# Side-chain swaps in a minibinder for a MobA-like protein

The target is a putative MobA-like protein from Beggiatoa, possibly one domain of it: MHITGILLAAGQSQRFGSPKLRHILPQQQLPLILASAQILQPWVKQLLVVVRPDDIELQRLLTIAGYTYVICEASTLGMGHSLACGVQASATADAWLVALADMPFIQAQTIQRLVTHLENGVALVAPYYRGKRGHPVGFAHQFYTPLSQLTGDSGARAIIEAHITTLLPLHGDDKGILQDIDTIDDLPPA

The starting design is a 66-residue minibinder: MYEIDKEKKILTVTAKGKTSTGSFKKPEFLADLLLAAFDFLEERGEDSVKIMQKIYKEIMEVKKNQ

Co-folded model of the target and the binder:
Amino acid sequence: MHITGILLAAGQSQRFGSPKLRHILPQQQLPLILASAQILQPWVKQLLVVVRPDDIELQRLLTIAGYTYVICEASTLGMGHSLACGVQASATADAWLVALADMPFIQAQTIQRLVTHLENGVALVAPYYRGKRGHPVGFAHQFYTPLSQLTGDSGARAIIEAHITTLLPLHGDDKGILQDIDTIDDLPPA
Amino acid sequence: MYEIDKEKKILTVTAKGKTSTGSFKKPEFLADLLLAAFDFLEERGEDSVKIMQKIYKEIMEVKKNQ
């Protein structure tokens, strides 16, 4: 089965005060973007990082580290456009695992569980921590059309809500599925 | 051409008779170091992508073996 990871990295980091995705995580000793990509890459056949056209330094870091990226011209219009770009660039995938670049704390076991369920034919799967749905979210190929047509800023939320009775919730103890980095105060201590 | 001092954690890149040196001992500067080395090599007509991918792999091996 061909599962493509899509790592959404086309957002702006205005509230962070500096280029967030290049900021070093103390414990991983890697830029945020590379730490997020490293978690996903072992579990997917292909990893595509979706980036803005103007973020040249991020593109160069991804190239240096050996990751494939997709430049999304429409990414400034919202996260839905970014996700659609990634899905369109991987239209032959059997499933997608959709992740956010500002969430570097997701455990490898969570990724493994999501991938295992997609490989077993589950159509829609997401991890849960204490009753809250987190990231990444897995989509089988039957979601190609609605994913590839996404617009706006809410990403795949409407698609997930429209198919909530199909969603397989993976309950666990990984709080990292809810932990994003939005400001510098969100960084863990050294 | 490049050289990595694994004990001092120093990267040296040389191109067209000029040299640029930087430390990766402090992880908070890793991204800036990599981008600066890339620019140094690219500005001097080197195969900056190929060279920097090798540099990155070696730096990660040094950090992994600590």
């Amino acid at each position: 089965m061909h599962i493509t990871g899509i790592l959404l990295a086309a957002g702006q980091s205005q509230r962070f005060g500096s280029p967030k995705l290049r900021h070093i995580l103390p414990q991983q000793q890697l830029p945020l973007i590379l730490a997020s990509a490293q978690i996903l890459q072992p579990w997917v056949k292909q990893l595509l990082v979706v980036v803005r056209p103007d973020d040249i330094e991020l593109q160069r870091l991804l190239t240096i580290a050996g990751y494939t990226y997709v430049i999304c011209e429409a990414s400034t219009l919202g996260m839905g456009h970014s996700l659609a770009c990634g899905v369109q660039a991987s239209a032959t995938a059997d499933a997608w695992l959709v992740a956010l670049a500002d969430m570097p704390f997701i455990q490898a076991q969570t990724i493994q569980r999501l991938v295992t369920h997609l490989e077993n034919g589950v159509a829609l799967v997401a991890p849960y921590y204490r009753g809250k749905r987190g990231h990444p979210v897995g989509f089988a190929h039957q979601f190609y059309t609605p994913l590839s047509q996404l617009t706006g800023d809410s990403g795949a939320r409407a698609i997930i809500e429209a198919h909530i009775t199909t969603l397989l919730p993976l309950h666990g103890d990984d709080k990292g599925i809810l932990q994003d980095i939005d400001t510098i105060d969100d960084l863990p201590p050294a | 051409m490049y050289e990595i001092d694994k004990e001092k954690k120093i990267l040296t890149v040389t191109a067209k008779g000029k040299t640029s040196t930087g430390s990766f001992k402090k992880p908070e500067f890793l991204a800036d170091l990599l981008l600066a080395a890339f620019d140094f090599l690219e500005e001097r007509g080197e195969d900056s992508v190929k060279i920097m991918q090798k540099i990155y792999k070696e730096i990660m091996e040094v950090k992994k073996n600590q």

Every structure and outcome here comes from prediction, with no affinity measured.

Two binder helices meet the target. On helix 1, Ala31, Leu34, Leu35 and Phe38 cover a patch around target Leu61 and Ile64, while Asp32 forms a salt bridge with target Arg22, and Asp39 and Glu42 with target Arg60. On helix 2, Met52, Gln53 and Tyr56 gather around target Ile64, and Lys63 reaches target loop residue Gln29.

All swaps are in the binder. Each mutant is built on and compared with the working design, the best so far.

## Mutant 1

Following Asp32→Tyr and Val49→Gln, the binder is predicted to hold the target less tightly. Neutral tyrosine gives up the salt bridge to target Arg22 and finds no steady partner, a plausible cost. Gln49 rests against target Thr63 as valine does. The starting design stays.

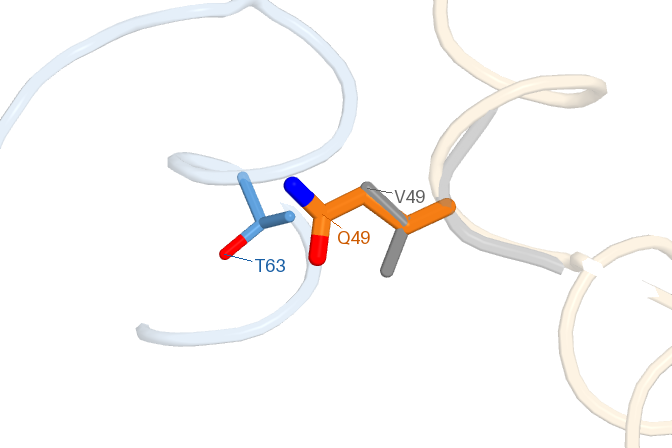
Val49→Gln beside target Thr63, with the old side chain gray, the new one orange and target residues blue. Here and below, any dashes link polar atoms that lie close in one sampled model; some don't hold up in repeat predictions, and the text doesn't count them.

## Mutant 2

Upon Phe29→Tyr and Phe38→Tyr, the modelled complex forms more readily. Position 29 has no steady target contact either way, and Tyr38 keeps phenylalanine's contacts with target Arg60 and Ile64. The contacts do not explain the gain. Both swaps enter the working design.

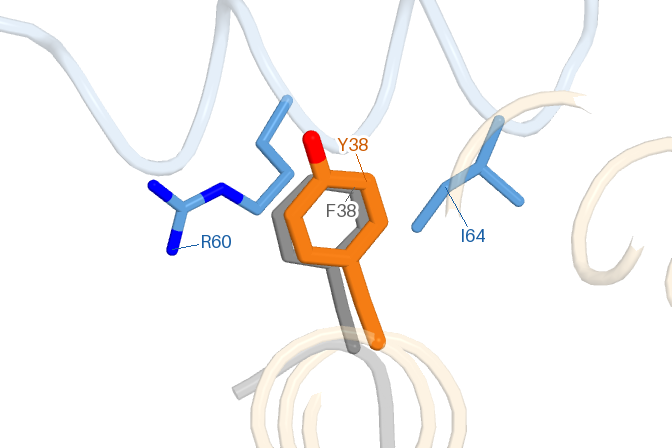
Phe38→Tyr with target Arg60 and Ile64.

## Mutant 3

Per the model, combining Pro27→Gln and Asp39→Glu probably lowers affinity. Gln27 still touches target Gln29, but binder Lys63 loses its hydrogen bond there. Glu39, one carbon longer than aspartate, no longer pairs with target Arg60, although binder Glu42 does. Keeping a charge may not be enough when its reach changes. Neither swap is kept.

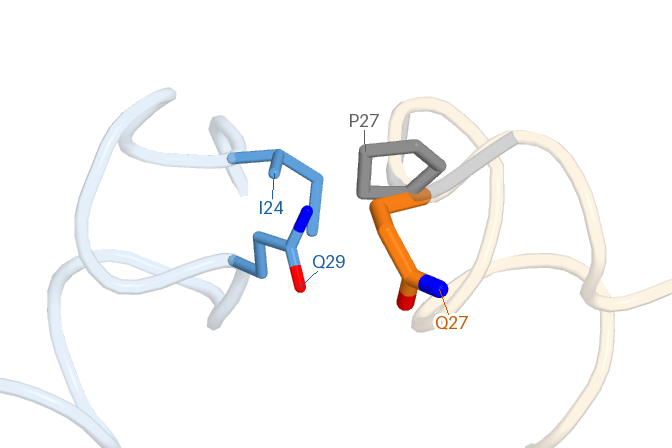
Pro27→Gln with target Ile24 and Gln29.

## Mutant 4

Tyr38→Pro with Met60→Ile is a large predicted loss for binding. The model cannot place this mutant reliably. Proline removes the ring lying against target Arg60 and Ile64 and probably distorts helix 1. Isoleucine may also lack methionine's reach toward target Leu30. Both are dropped.

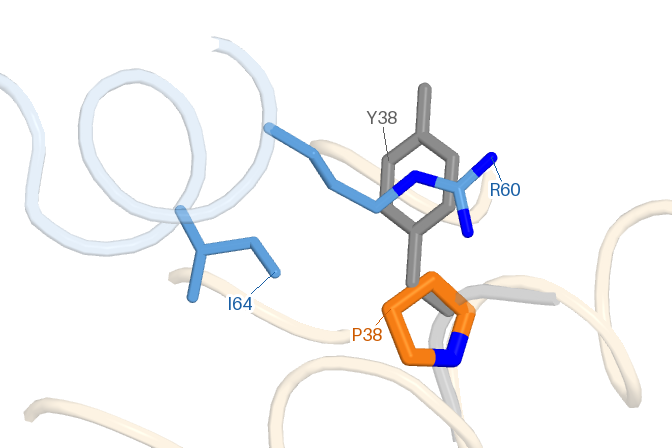
Tyr38→Pro with target Arg60 and Ile64.

## Mutant 5

In the Leu34→Ile, Tyr56→His variant, predicted recognition of the target is much poorer. No dependable pose emerges. In the working design, binder Leu34 contacts target Leu61 and Ile64, and Tyr56 lies over a nonpolar patch including target Ile64 and Ala65. Isoleucine's branching near the backbone and histidine's smaller, more polar ring could each spoil that fit. The working design stands.

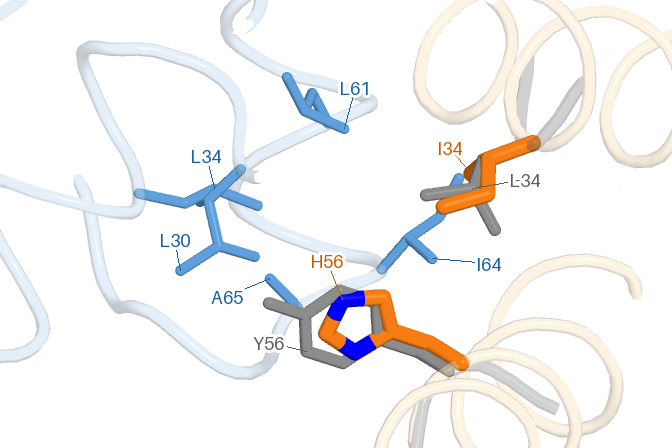
Tyr56→His and Leu34→Ile with target Leu30, Leu34, Leu61, Ile64 and Ala65.

## Mutant 6

Following Ala31→Phe and Val49→Ala, the binder is expected to grip the target more tightly. Where alanine only grazes the surface, Phe31 nestles among target Ile24, Leu30, Pro31, Leu34 and Leu61. Ala49 largely withdraws from target Thr63, and binder Asp32 loses its salt bridge to target Arg22. Filling the hydrophobic pocket likely outweighs these losses, though neither swap is tried alone. This becomes the working design.

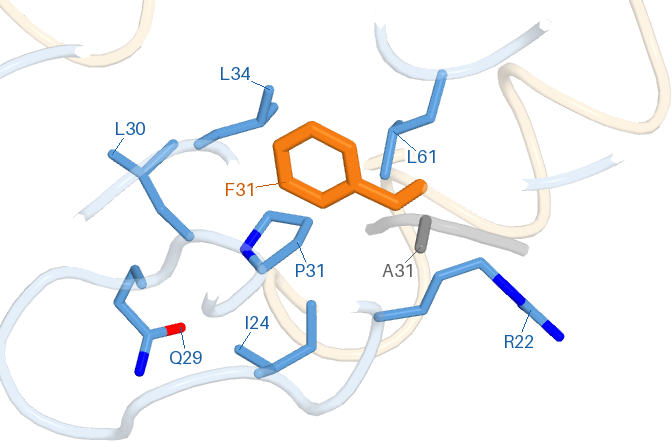
Ala31→Phe with target Arg22, Ile24, Gln29, Leu30, Pro31, Leu34 and Leu61.

## Mutant 7

Upon Tyr38→Ile and Asp39→Gln, the computed complex forms far less readily. Its arrangement is uncertain, but both swaps alter partners of target Arg60. Isoleucine offers no flat ring for the arginine to lie against, and glutamine has no charge for a salt bridge. Both are discarded.

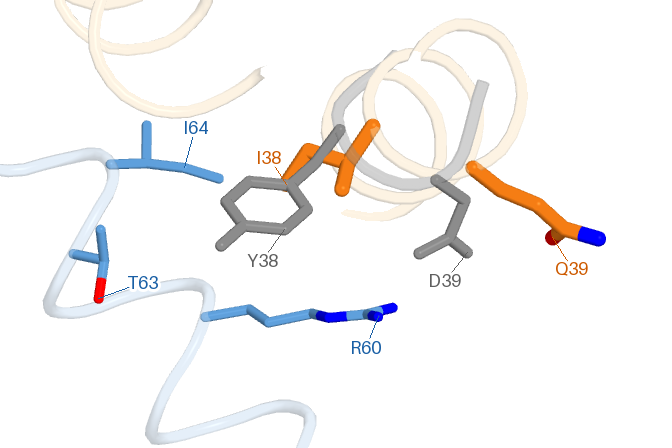
Tyr38→Ile and Asp39→Gln with target Arg60, Thr63 and Ile64.

## Mutant 8

Per the model, Phe31→Ile with Met52→Asp probably lowers affinity sharply. There is no trustworthy structure to inspect. Isoleucine may underfill the pocket that holds Phe31, while aspartate puts a charge where methionine covers hydrophobic target Ile64. The working design is unchanged.

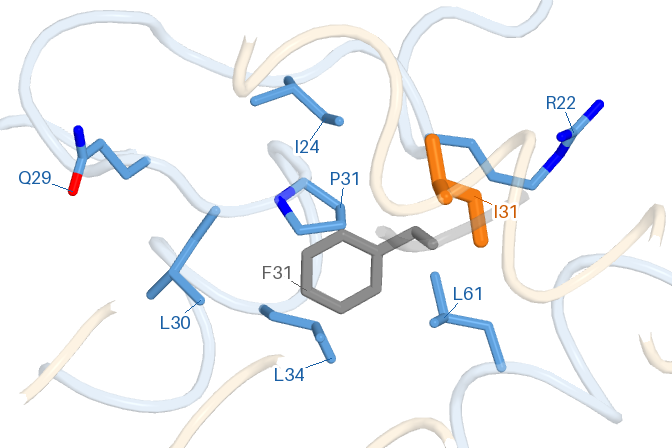
Phe31→Ile with target Arg22, Ile24, Gln29, Leu30, Pro31, Leu34 and Leu61.

## Mutant 9

Tyr38→Gln with Ala49→His is a major loss for predicted binding. Gln38 hydrogen-bonds to target Arg60 but gives up tyrosine's packing against it and target Ile64. His49, like alanine, only brushes target Thr63, and binder Phe31 slips off target Leu30. A hydrogen bond seems a poor substitute for the ring's broad surface. Neither swap carries forward.

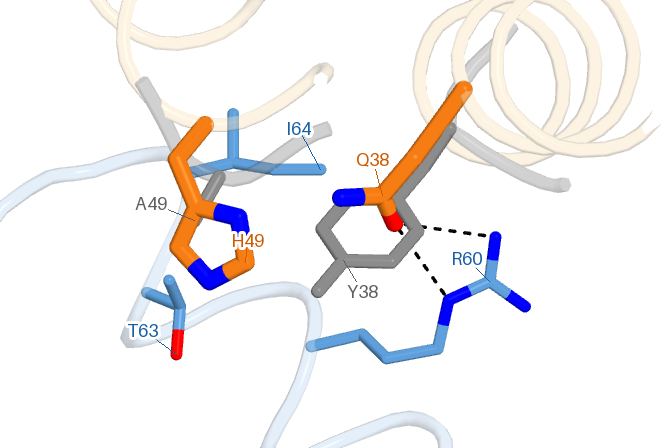
Tyr38→Gln and Ala49→His with target Arg60, Thr63 and Ile64.

## Mutant 10

In the Gln53→Leu, Tyr56→Glu variant, modelled recognition is far poorer. The binder has no reliable placement. Leucine's side chain cannot reproduce Gln53's hydrogen bond to the backbone of target Thr63, and glutamate would bring a charge to target Ile64 and Ala65. Either could be responsible, and both are dropped.

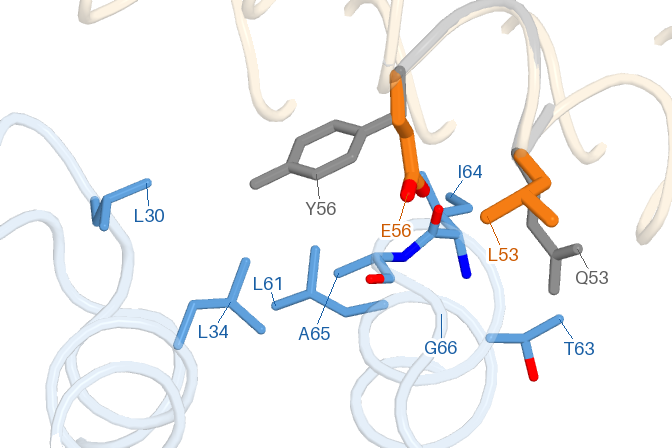
Tyr56→Glu and Gln53→Leu, laid onto the earlier design's pose, with target residues including Thr63, Ile64 and Ala65.

## Mutant 11

Following Met52→Val and Tyr56→Asn, the binder is predicted to attach much less tightly. The pose is again unresolved. Both swaps shorten side chains that enclose target Ile64, presumably leaving it less covered. The working design stays.

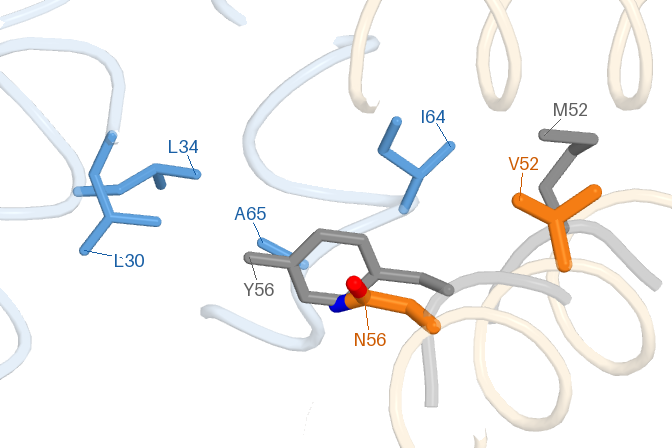
Tyr56→Asn and Met52→Val with target Leu30, Leu34, Ile64 and Ala65.

## Mutant 12

Upon Ser20→Ile and Lys63→Arg, the predicted complex forms more readily. Position 20, on a strand, has no steady target contact before or after. Lys63 by now only skims target Gln29, whereas Arg63 hydrogen-bonds to its backbone, and binder Pro27 gains contact with target Ile24. Arginine's reach and multiple donors may secure this loop, though an indirect effect of Ile20 is possible. Both join the working design.

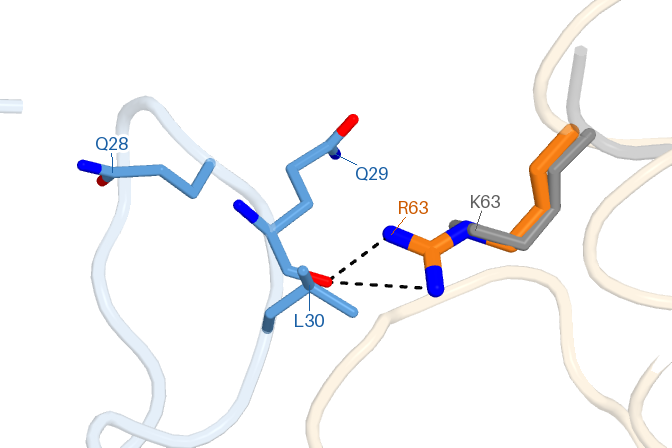
Lys63→Arg with target Gln28, Gln29 and Leu30.

## Mutant 13

Per the model, Leu35→Asp with Gln53→Asp probably cuts affinity severely. Asp35 gains a salt bridge to target Arg60 but loses leucine's contact with target Leu61. The shorter Asp53 gives up the hydrogen bond to target Thr63's backbone and only grazes target Ile64. The new charge pair apparently cannot repay these losses. Neither swap is kept.

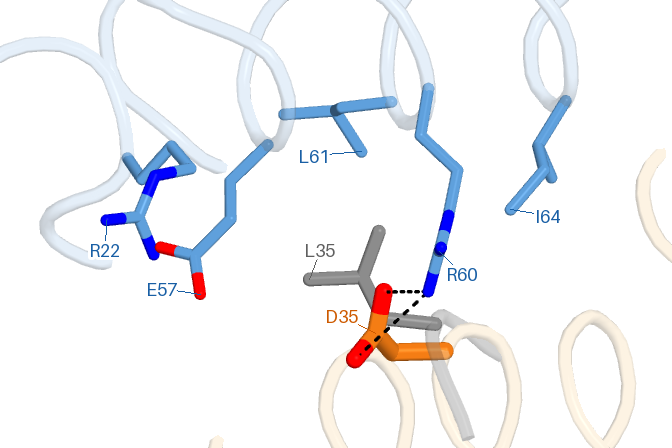
Leu35→Asp with target Arg22, Glu57, Arg60, Leu61 and Ile64.

## Mutant 14

Phe31→Leu with Arg63→Leu is a steep predicted loss for binding. Leu31 keeps target Ile24, Pro31 and Leu61 and adds Arg22, but misses target Leu30 and Leu34, suggesting a partly filled pocket. Leu63 loses the hydrogen bond to target Gln29 and has no steady contact. The working design stands.

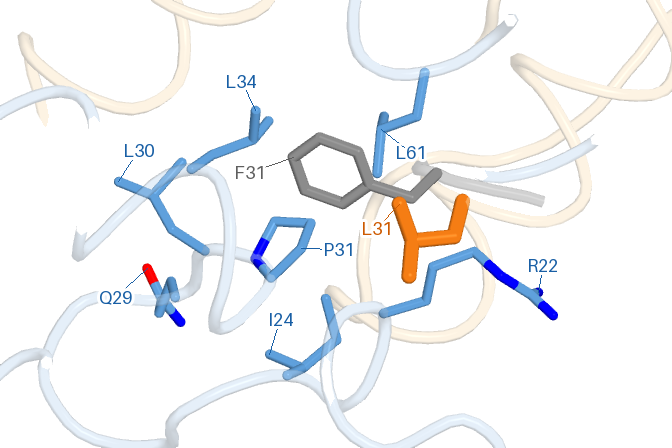
Phe31→Leu with target Arg22, Ile24, Gln29, Leu30, Pro31, Leu34 and Leu61.

## Mutant 15

In the Phe31→Gly, Arg63→Leu variant, computed recognition is much poorer. Glycine vacates the pocket, barely reaching target Ile24 and Leu61, and may loosen helix 1. Leu63 touches target Gln29 without hydrogen-bonding to it. This mutant and the previous one share Arg63→Leu, so the cost of shrinking position 31 is not isolated. Both swaps are dropped.

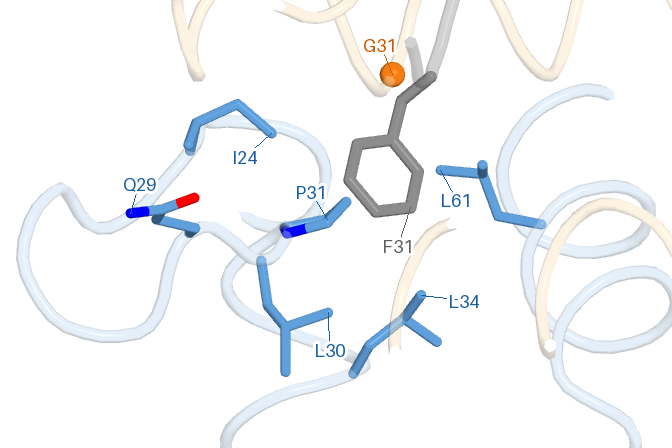
Phe31→Gly with target Ile24, Gln29, Leu30, Pro31, Leu34 and Leu61.

## What the predictions favor

The best design is mutant 12, carrying Ser20→Ile, Phe29→Tyr, Ala31→Phe, Phe38→Tyr, Val49→Ala and Lys63→Arg. It is predicted to bind far better than the start, with a confidently modelled interface.

Its sequence is: MYEIDKEKKILTVTAKGKTITGSFKKPEYLFDLLLAAYDFLEERGEDSAKIMQKIYKEIMEVRKNQ

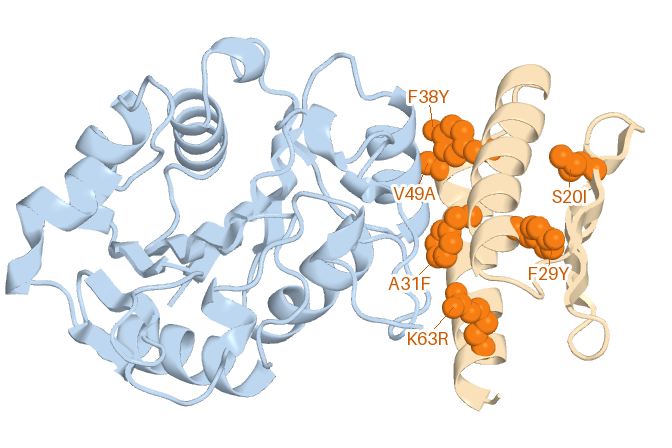
The final complex, with the target pale blue, the binder pale orange and side chains that differ from the start as orange spheres.

Since all swaps come in pairs, preferences at single positions are inferences. The predictions favor a large aromatic at binder position 31, filling the pocket between the target's loop and helices. They also favor enclosing target Ile64 with binder Leu34, Met52, Tyr56 and an aromatic ring at 38, while binder Leu35 covers target Leu61.

Around this core, the favored polar contacts are binder Asp39 to target Arg60, binder Gln53 to the backbone of target Thr63, and binder Arg63 to the backbone of target Gln29. Binder position 49 can be small, and the salt bridge to target Arg22 appears dispensable with Phe31 present.

The predictions argue against shrinking the core side chains, placing charges against the hydrophobic patch, putting proline within helix 1, or trading broad nonpolar contact for a single hydrogen bond or salt bridge.